# Side-chain replacements in a minibinder against a tRNA-specific adenosine deaminase

The target was the tRNA-specific adenosine deaminase of an Alphaproteobacteria bacterium.

Target sequence: MFVKVKKYWSKRVEYNMNEYFMKLALDLAKKSFKQNEIPVGCVLVNDKNEIISCASNSMVKNHDPTSHAEIVAIRKACKKLKTTKLLNFSIYTTLEPCLMCESLIISVGIKKIYFGAFSDNVKIHKRKIKNYFSSNNNYEFFGGFKEKECSDLIINALEKKR

Starting binder sequence: DEIDELEEDLEELKDDHEQVQKPAMAMEKQARKELAKTTDDPELVEDAKKYGKEFMKEMAEMFIDFMKELKKEIKKLQ

Co-folded model of the target and the binder:
């Protein structure tokens, strides 16, 4: 029964908007795959559904192990807005954030995290420490957007780097 | 009156759908603009346009289906 029709419609709109931003993040990941990077793309969106920054993995190009797509996108947004806080932002990334990226996301105050591939399913992180953020239940992690496409891209990239 | 409430929600939802389409076109235009600053790859900018058209089409089809289901439920209450 449709008791809250407007709520159901809003949720469907929100889901499809999230799919739109994740498709863009996936395209960025595909570009970084062609550049011999671990193929991760990231889009950072404000509360008006405006893209403020986007990035792809740049670890190899920059010779910098911290140049993950999420880190680069957050640094760009902070420089652009001249701030260290990104309140009411959403982040879209094609791979479940690692501990380093998760820590930065929390530090700048981003509370809505959308991701594609689960790191367990593509075996890219050795360990997950979820308990760090279980004490901060204001944070929302939503995985599985374009999951197959995001996962296949990473799996293919790992197979090529053998 | 449950039927009157659903019919009010139906009219508000029609307005909300039109309001979604206008911001969705603005969203797509802004996304193309921002991607053009970030990349020199015209395929990415064109993909943002393509995905925006797909988004608006999917929303329109989903809205039509959703309205049909809502009207069907209203008839069941009559």
């Amino acid at each position: 029964m449709f008791v809250k029709v407007k709520k159901y419609w809003s949720k469907r709109v929100e889901y499809n908007m999230n799919e739109y931003f994740m498709k863009l993040a996936l395209d960025l990941a595909k570009k970084s795959f062609k550049q011999n990077e671990i193929p991760v793309g990231c889009v950072l969106v404000n509360d008006k559904n405006e893209i403020i920054s986007c990035a792809s993995n740049s670890m190899v190009k920059n010779h910098d192990p911290t140049s993950h797509a999420e880190i680069v996108a957050i640094r760009k947004a902070c420089k652009k807005l001249k701030t260290t806080k990104l309140l009411n932002f959403s982040i879209y990334t094609t791979l479940e954030p690692c501990l380093m990226c998760e820590s930065l996301i929390i530090s700048v105050g981003i509370k809505k995290i959308y991701f594609g591939a689960f790191s367990d399913n593509v075996k890219i992180h050795k360990r997950k420490i979820k308990n760090y953020f279980s004490s901060n239940n204001n944070y929302e992690f939503f995985g599985g957007f374009k999951e197959k496409e995001c996962s296949d891209l990473i799996i293919n990239a790992l197979e090529k780097k053998r | 009156d449950e039927i009157d409430e659903l019919e009010e929600d139906l009219e508000e939802l029609k307005d909300d759908h039109e309001q979604v389409q206008k911001p969705a076109m603005a969203m797509e235009k802004q996304a193309r603009k921002e991607l053009a600053k970030t990349t020199d790859d015209p395929e990415l900018v064109e993909d943002a346009k393509k995905y925006g058209k797909e988004f608006m089409k999917e929303m329109a089809e989903m809205f039509i289906d959703f309205m049909k289901e809502l009207k069907k439920e209203i008839k069941k209450l009559q």

All structures and binding effects described here were computed, and none was measured in an experiment.

## The target's N-terminal region and Tyr20

E12D left predicted affinity essentially unchanged. In the binder's first helix, Glu12 had packed against target Lys6 and formed a salt bridge with it. The shorter aspartate kept the bridge without the packing, which suggested that the extra reach mattered little. The starting sequence remained the working design.

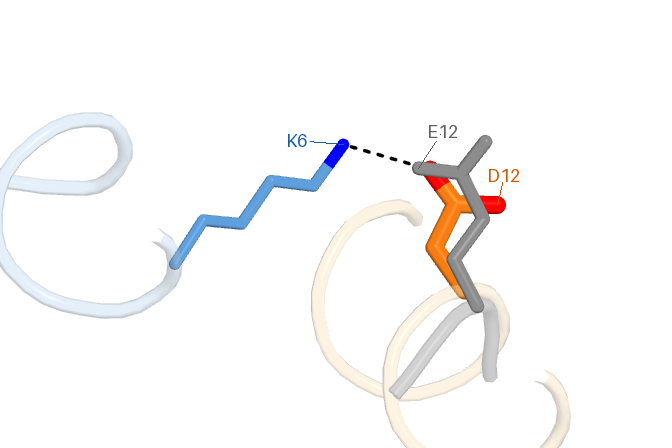
E12D beside target Lys6, with the old side chain in gray, the new one in orange and target residues in blue. Each close-up shows one of several predicted models, with close polar atoms joined by dashes; the text counts only contacts that most of the models share.

The predicted effect of E73R was neutral, and it was not adopted. Glu73, near the end of the binder's second helix, had rested on target Phe2, whereas arginine only grazed target Met1. The backbone hydrogen bond from binder Ala48 to target Tyr20 also disappeared, apparently at little cost.

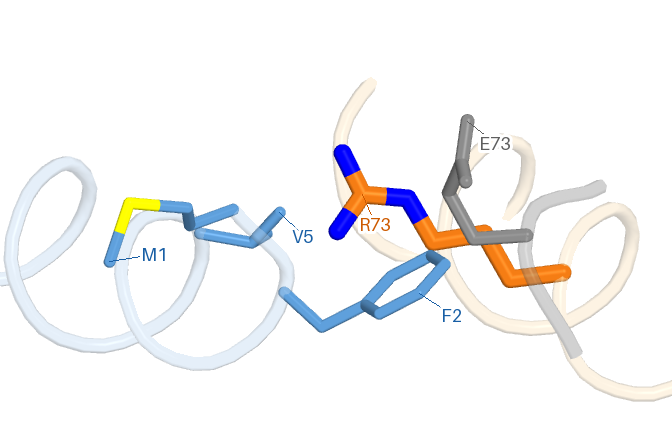
E73R near target Met1, Phe2 and Val5, with the old binder superimposed on the new pose.

A31V produced a predicted loss and was discarded. Ala31, in the first helix, had packed against target Tyr20, and valine touched both Tyr20 and target Ile51. However, binder Gln30 no longer packed on Ile51, and Ala48 lost its hydrogen bond to Tyr20. The branched side chain may have crowded a space better suited to a methyl group.

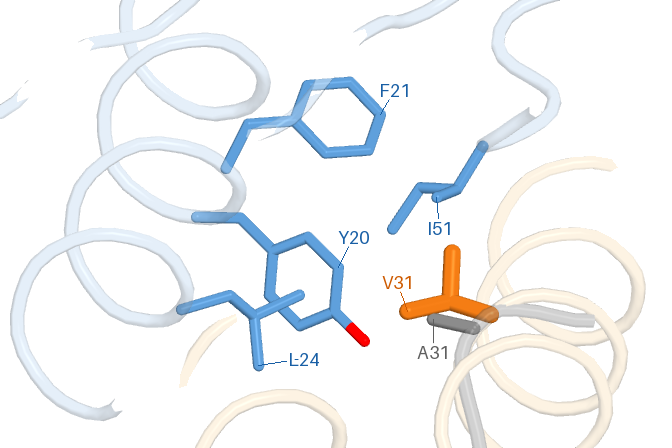
A31V among target Tyr20, Phe21, Leu24 and Ile51.

Together, H17R and F66Y made no appreciable difference to predicted affinity. Binder His17 had lain against target Trp9, but arginine found no stable partner. In the second helix, Tyr66 preserved the packing of Phe66 on target Val5, Tyr8 and Trp9, and nearby Val20 replaced Met59 among the binder residues touching Trp9. The separate effects could not be resolved, and neither replacement was kept.

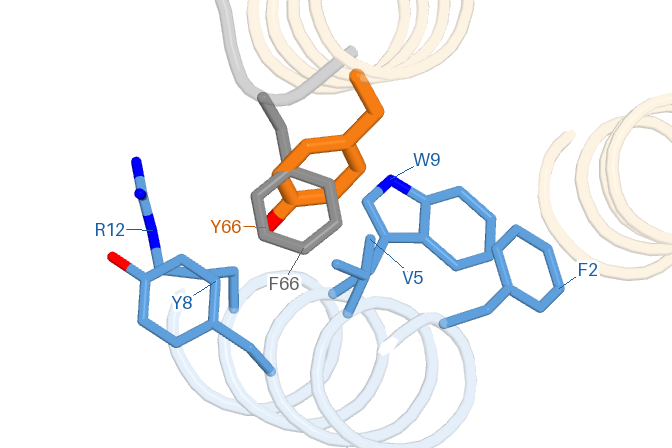
F66Y beside target Val5, Tyr8, Trp9 and Arg12.

## The binder's turn and the two helical faces

With T39E, predicted affinity was higher. Thr39, at the end of the binder's first helix, had hydrogen-bonded to target Lys31. Glutamate instead packed on target Cys54 and formed a salt bridge with target Lys76, while Asp41 in the binder's loop paired with Lys31 and binder Leu44 gained contact with target Leu28. A long acidic side chain plausibly suited this lysine-rich area. This became the working design.

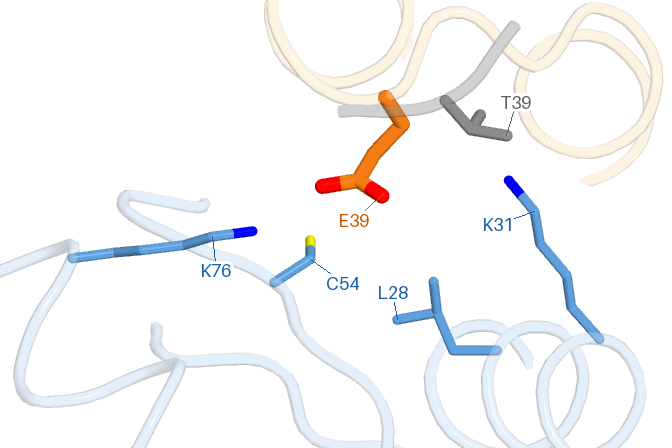
T39E with target Leu28, Lys31, Cys54 and Lys76.

Combining A48R with E73S led to a large predicted loss, and both were dropped. Binder Ala48 had made its backbone hydrogen bond to target Tyr20, and Glu73 had touched target Met1 and Phe2. The new complex could not be modelled reliably, so no new contacts could be assigned. Crowding by arginine beside Tyr20 was a possible cause, but the pair did not isolate it.

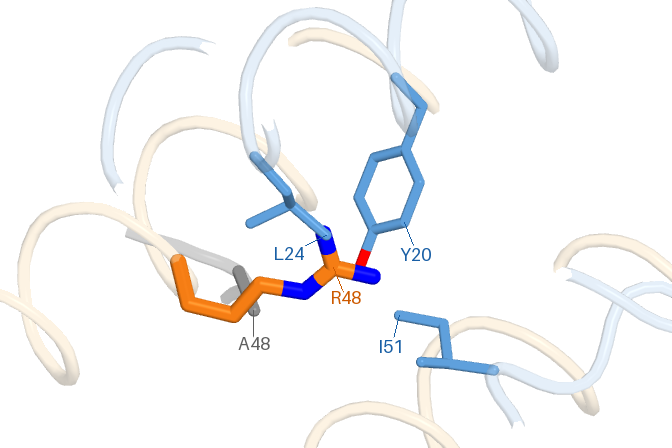
A48R near target Tyr20, Leu24 and Ile51, with the variant superimposed on the earlier design's pose.

H17Y gave a predicted gain and was carried forward. In the working design, binder His17 had only brushed target Trp9, whereas tyrosine packed against it. Binder Val20 also reached Trp9, Asp16 formed a salt bridge with target Lys6, and Glu12 met target Phe2. The larger ring probably covered the indole better than histidine, or the flexible arginine tried earlier.

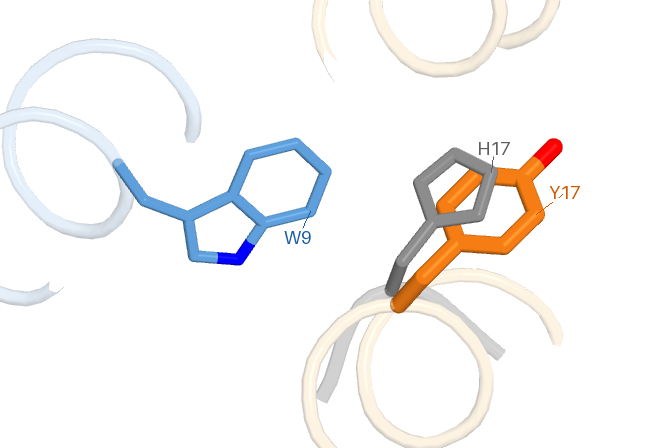
H17Y beside target Trp9.

No meaningful predicted change followed E58D, which was set aside. Both glutamate and aspartate at this position in the binder's second helix made only marginal contact with target Asn16, so shortening the side chain had little to disturb.

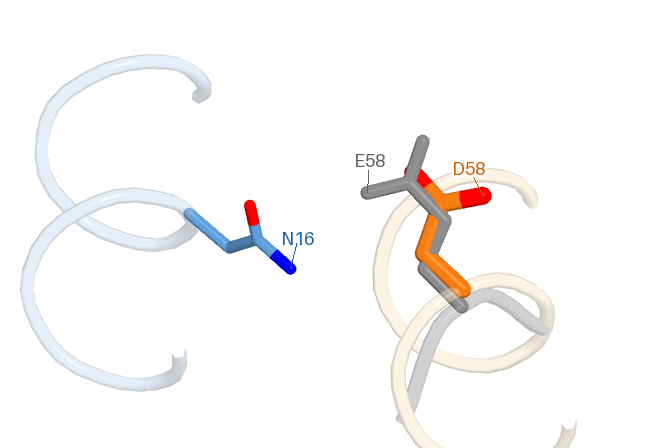
E58D near target Asn16.

## The central patch and its borders

The predicted effect of A48F was strongly negative, and the working design kept alanine. Binder Phe48 packed on target Tyr20, Lys23 and Leu24, but the backbone hydrogen bond to Tyr20 was gone. Binder Glu34 also lost its salt bridge with target Lys80, and Met27 lost contact with target Asn49. The ring probably forced the interface to shift despite the packing it added. A shortage of room would also fit the earlier design containing Arg48.

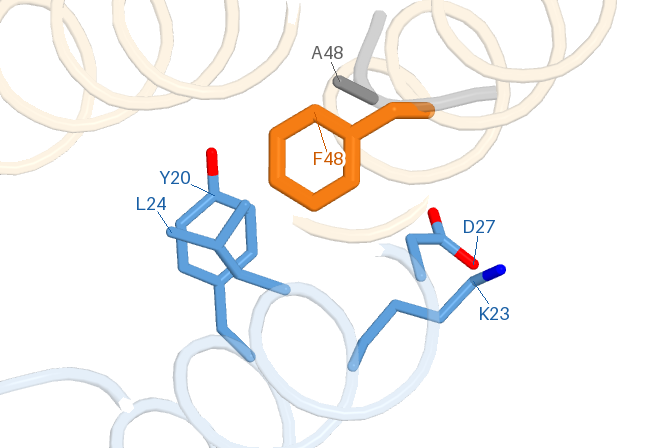
A48F with target Tyr20, Lys23, Leu24 and Asp27, with the old binder superimposed on the new pose.

Predicted affinity was lower with M27V, so it was not retained. From the first helix, Met27 had spanned target Met17, Tyr20, Phe21 and Asn49. Valine kept the hydrophobic partners but fell short of Asn49. Methionine's length and flexibility probably filled this site more completely, and β-branched valine is also less favorable in a helix.

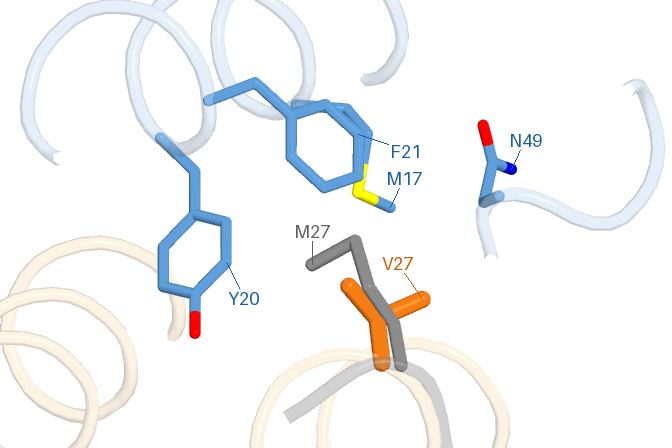
M27V among target Met17, Tyr20, Phe21 and Asn49.

E34G caused a large predicted loss and was rejected. Binder Glu34 had laid its aliphatic portion on target Ile51 and paired its carboxylate with target Lys80. Glycine lost the salt bridge and scarcely touched Ile51, and the hydrogen bond from binder Gln30 to the Ile51 backbone vanished too. Beyond removing these interactions, glycine may have loosened the first helix.

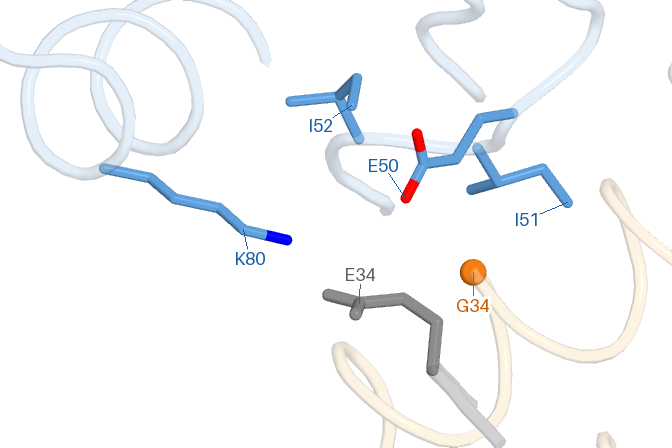
E34G beside target Glu50, Ile51, Ile52 and Lys80.

For L44N, predicted affinity was much lower, and leucine stayed. Early in the binder's second helix, Leu44 had packed against target Asp27 and Leu28. Asparagine made only glancing contact with these residues and with target Lys31. A short polar amide was presumably a poor substitute for a hydrocarbon side chain against Leu28.

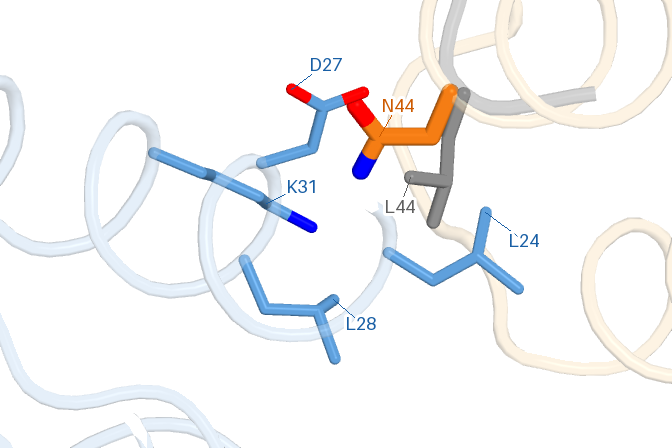
L44N near target Leu24, Asp27, Leu28 and Lys31.

Reversing a charge with E39K had a negative predicted effect, so glutamate was retained. In this comparison binder Glu39 packed on target Cys54, although its earlier salt bridge was not seen. Lysine had no consistent target contact. Repulsion from the target's lysines in this area would fit the predicted preference for glutamate over both threonine and lysine.

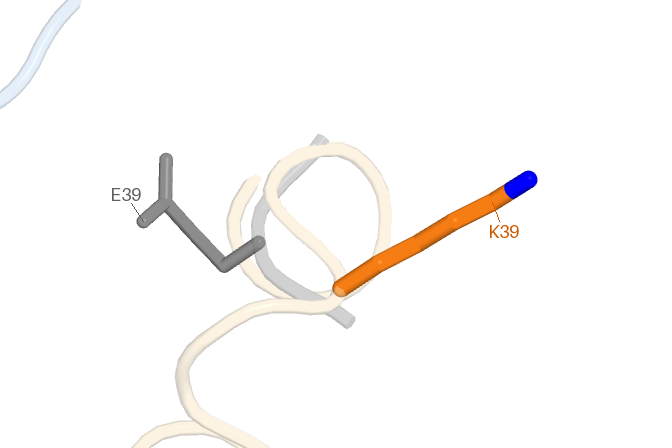
E39K, with the old binder superimposed on the new pose and no target residue near enough to be drawn.

## The binder's ends and second helix

The pair D9Q and E73Q yielded a predicted gain, and both entered the working design. Binder Asp9 had packed on target Phe2, whereas Gln9 hydrogen-bonded to the backbone of target Val5. Glu73 had no persistent contact in this model, and Gln73 lightly touched target Met1 and Phe2. Binder Leu13 and Asp16 gained packing on target Trp9, as did Leu70 on Val5, although the Glu12 salt bridge and the Val20 contact with Trp9 were lost. Neutral amides may have settled more readily against this largely nonpolar segment, but neither replacement could be credited alone.

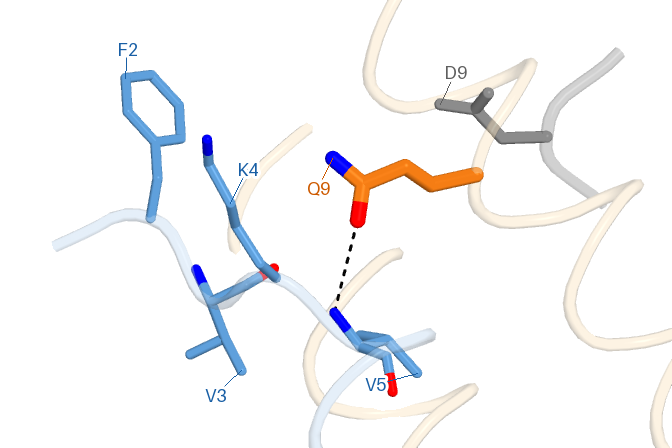
D9Q beside target Phe2, Val3, Lys4 and Val5.

E5D had a negligible predicted effect and was not taken up. Near the start of the binder's first helix, neither acidic side chain engaged the target in a lasting way.

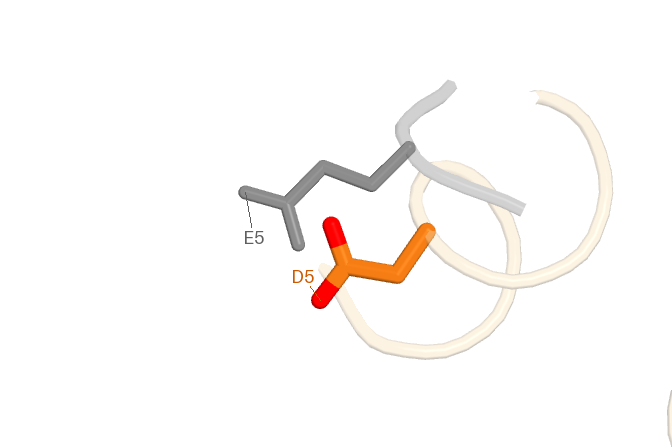
E5D, with no target residue near enough to be drawn.

Predicted affinity stayed about level with D47N and I74L, and the working design was unchanged. Binder Asp47 had sat against the like-charged target Asp27, and asparagine turned this into a hydrogen bond. Neither isoleucine nor leucine at binder position 74 held a target contact. Relieving the repulsion looked favorable chemically, and the contacts did not explain why the pair brought no gain.

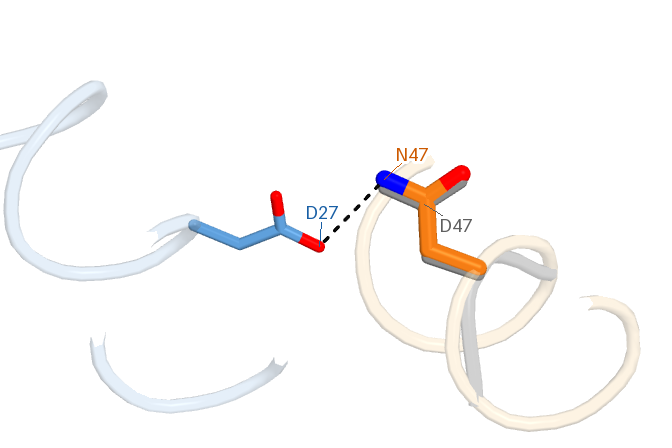
D47N beside target Asp27.

E58D, applied to the updated working design, was again neutral in the predictions and was not kept. This time binder Glu58 had formed a salt bridge with target Arg12, which aspartate gave up for a faint contact with target Asn16. The bridge seemed to contribute little, as is common for exposed ion pairs.

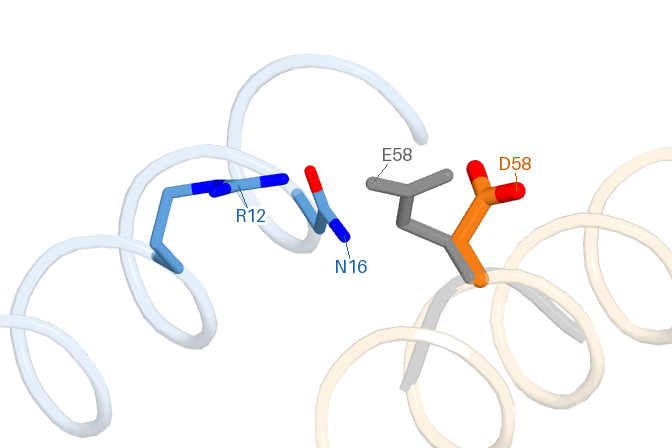
E58D near target Arg12 and Asn16.

L44I brought neither a predicted gain nor a loss, and was not adopted. Like leucine, binder Ile44 packed on target Asp27 and Leu28. Binder Glu39 gained contact with Leu28, while the salt bridges of binder Asp41 and Glu58 lapsed. Set beside L44N, this suggested that hydrophobic bulk mattered more here than exact branching.

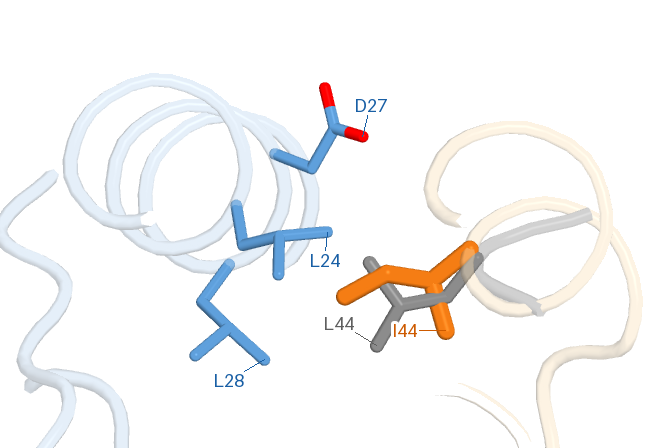
L44I with target Leu24, Asp27 and Leu28.

With M62L, predicted affinity was about the same, and methionine remained. Leucine reproduced the packing of binder Met62 against target Trp9 and Arg12, so this second-helix site appeared to accept either nonpolar side chain.

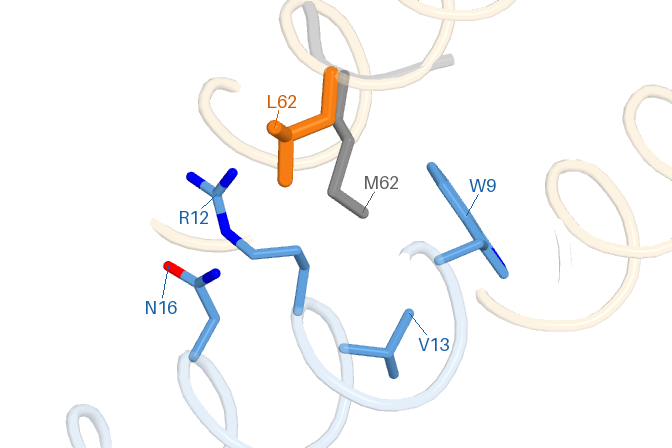
M62L among target Trp9, Arg12, Val13 and Asn16.

## The assembled interface

The best design overall carried D9Q, H17Y, T39E and E73Q. Its predicted affinity was much higher than that of the starting binder, and its interface was modelled with confidence.

Final binder sequence: DEIDELEEQLEELKDDYEQVQKPAMAMEKQARKELAKTEDDPELVEDAKKYGKEFMKEMAEMFIDFMKELKKQIKKLQ

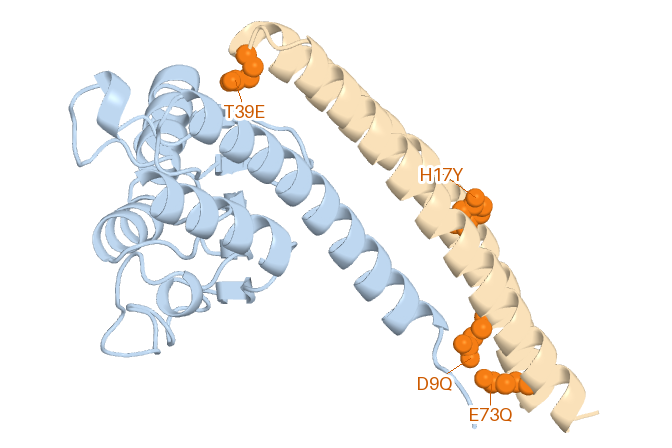
The whole final complex, with the target in pale blue, the binder in pale orange and side chains that differ from the start as orange spheres.

The predictions favored nonpolar coverage of the target helix running through Val5, Trp9, Val13, Met17 and Tyr20. Around Trp9, tyrosine was preferred to histidine at binder position 17, and methionine or leucine served at 62. Binder Leu13, Met59, Phe63 and Phe66 completed this cluster, while Tyr51 and Phe55 covered the stretch from target Asn16 to Asp27, although their individual contributions were not isolated.

Near target Tyr20, the predictions favored a long, flexible methionine at binder position 27 and small alanines at 31 and 48. Position 44 called for leucine or isoleucine against target Leu28. Toward the target's lysines, glutamate was favored at 34, where it both packed on Ile51 and paired with Lys80, and at 39, although Glu39 held no steady contact in the final model. Glutamines at 9 and 73 were favored as a pair near the target's N terminus.

The replacements to avoid, by these predictions, were added bulk at binder positions 31 and 48, a shorter branched residue at 27, glycine at 34, a small polar residue at 44 and a positive charge at 39. Shortening the acidic side chains at 5, 12 and 58 made little predicted difference.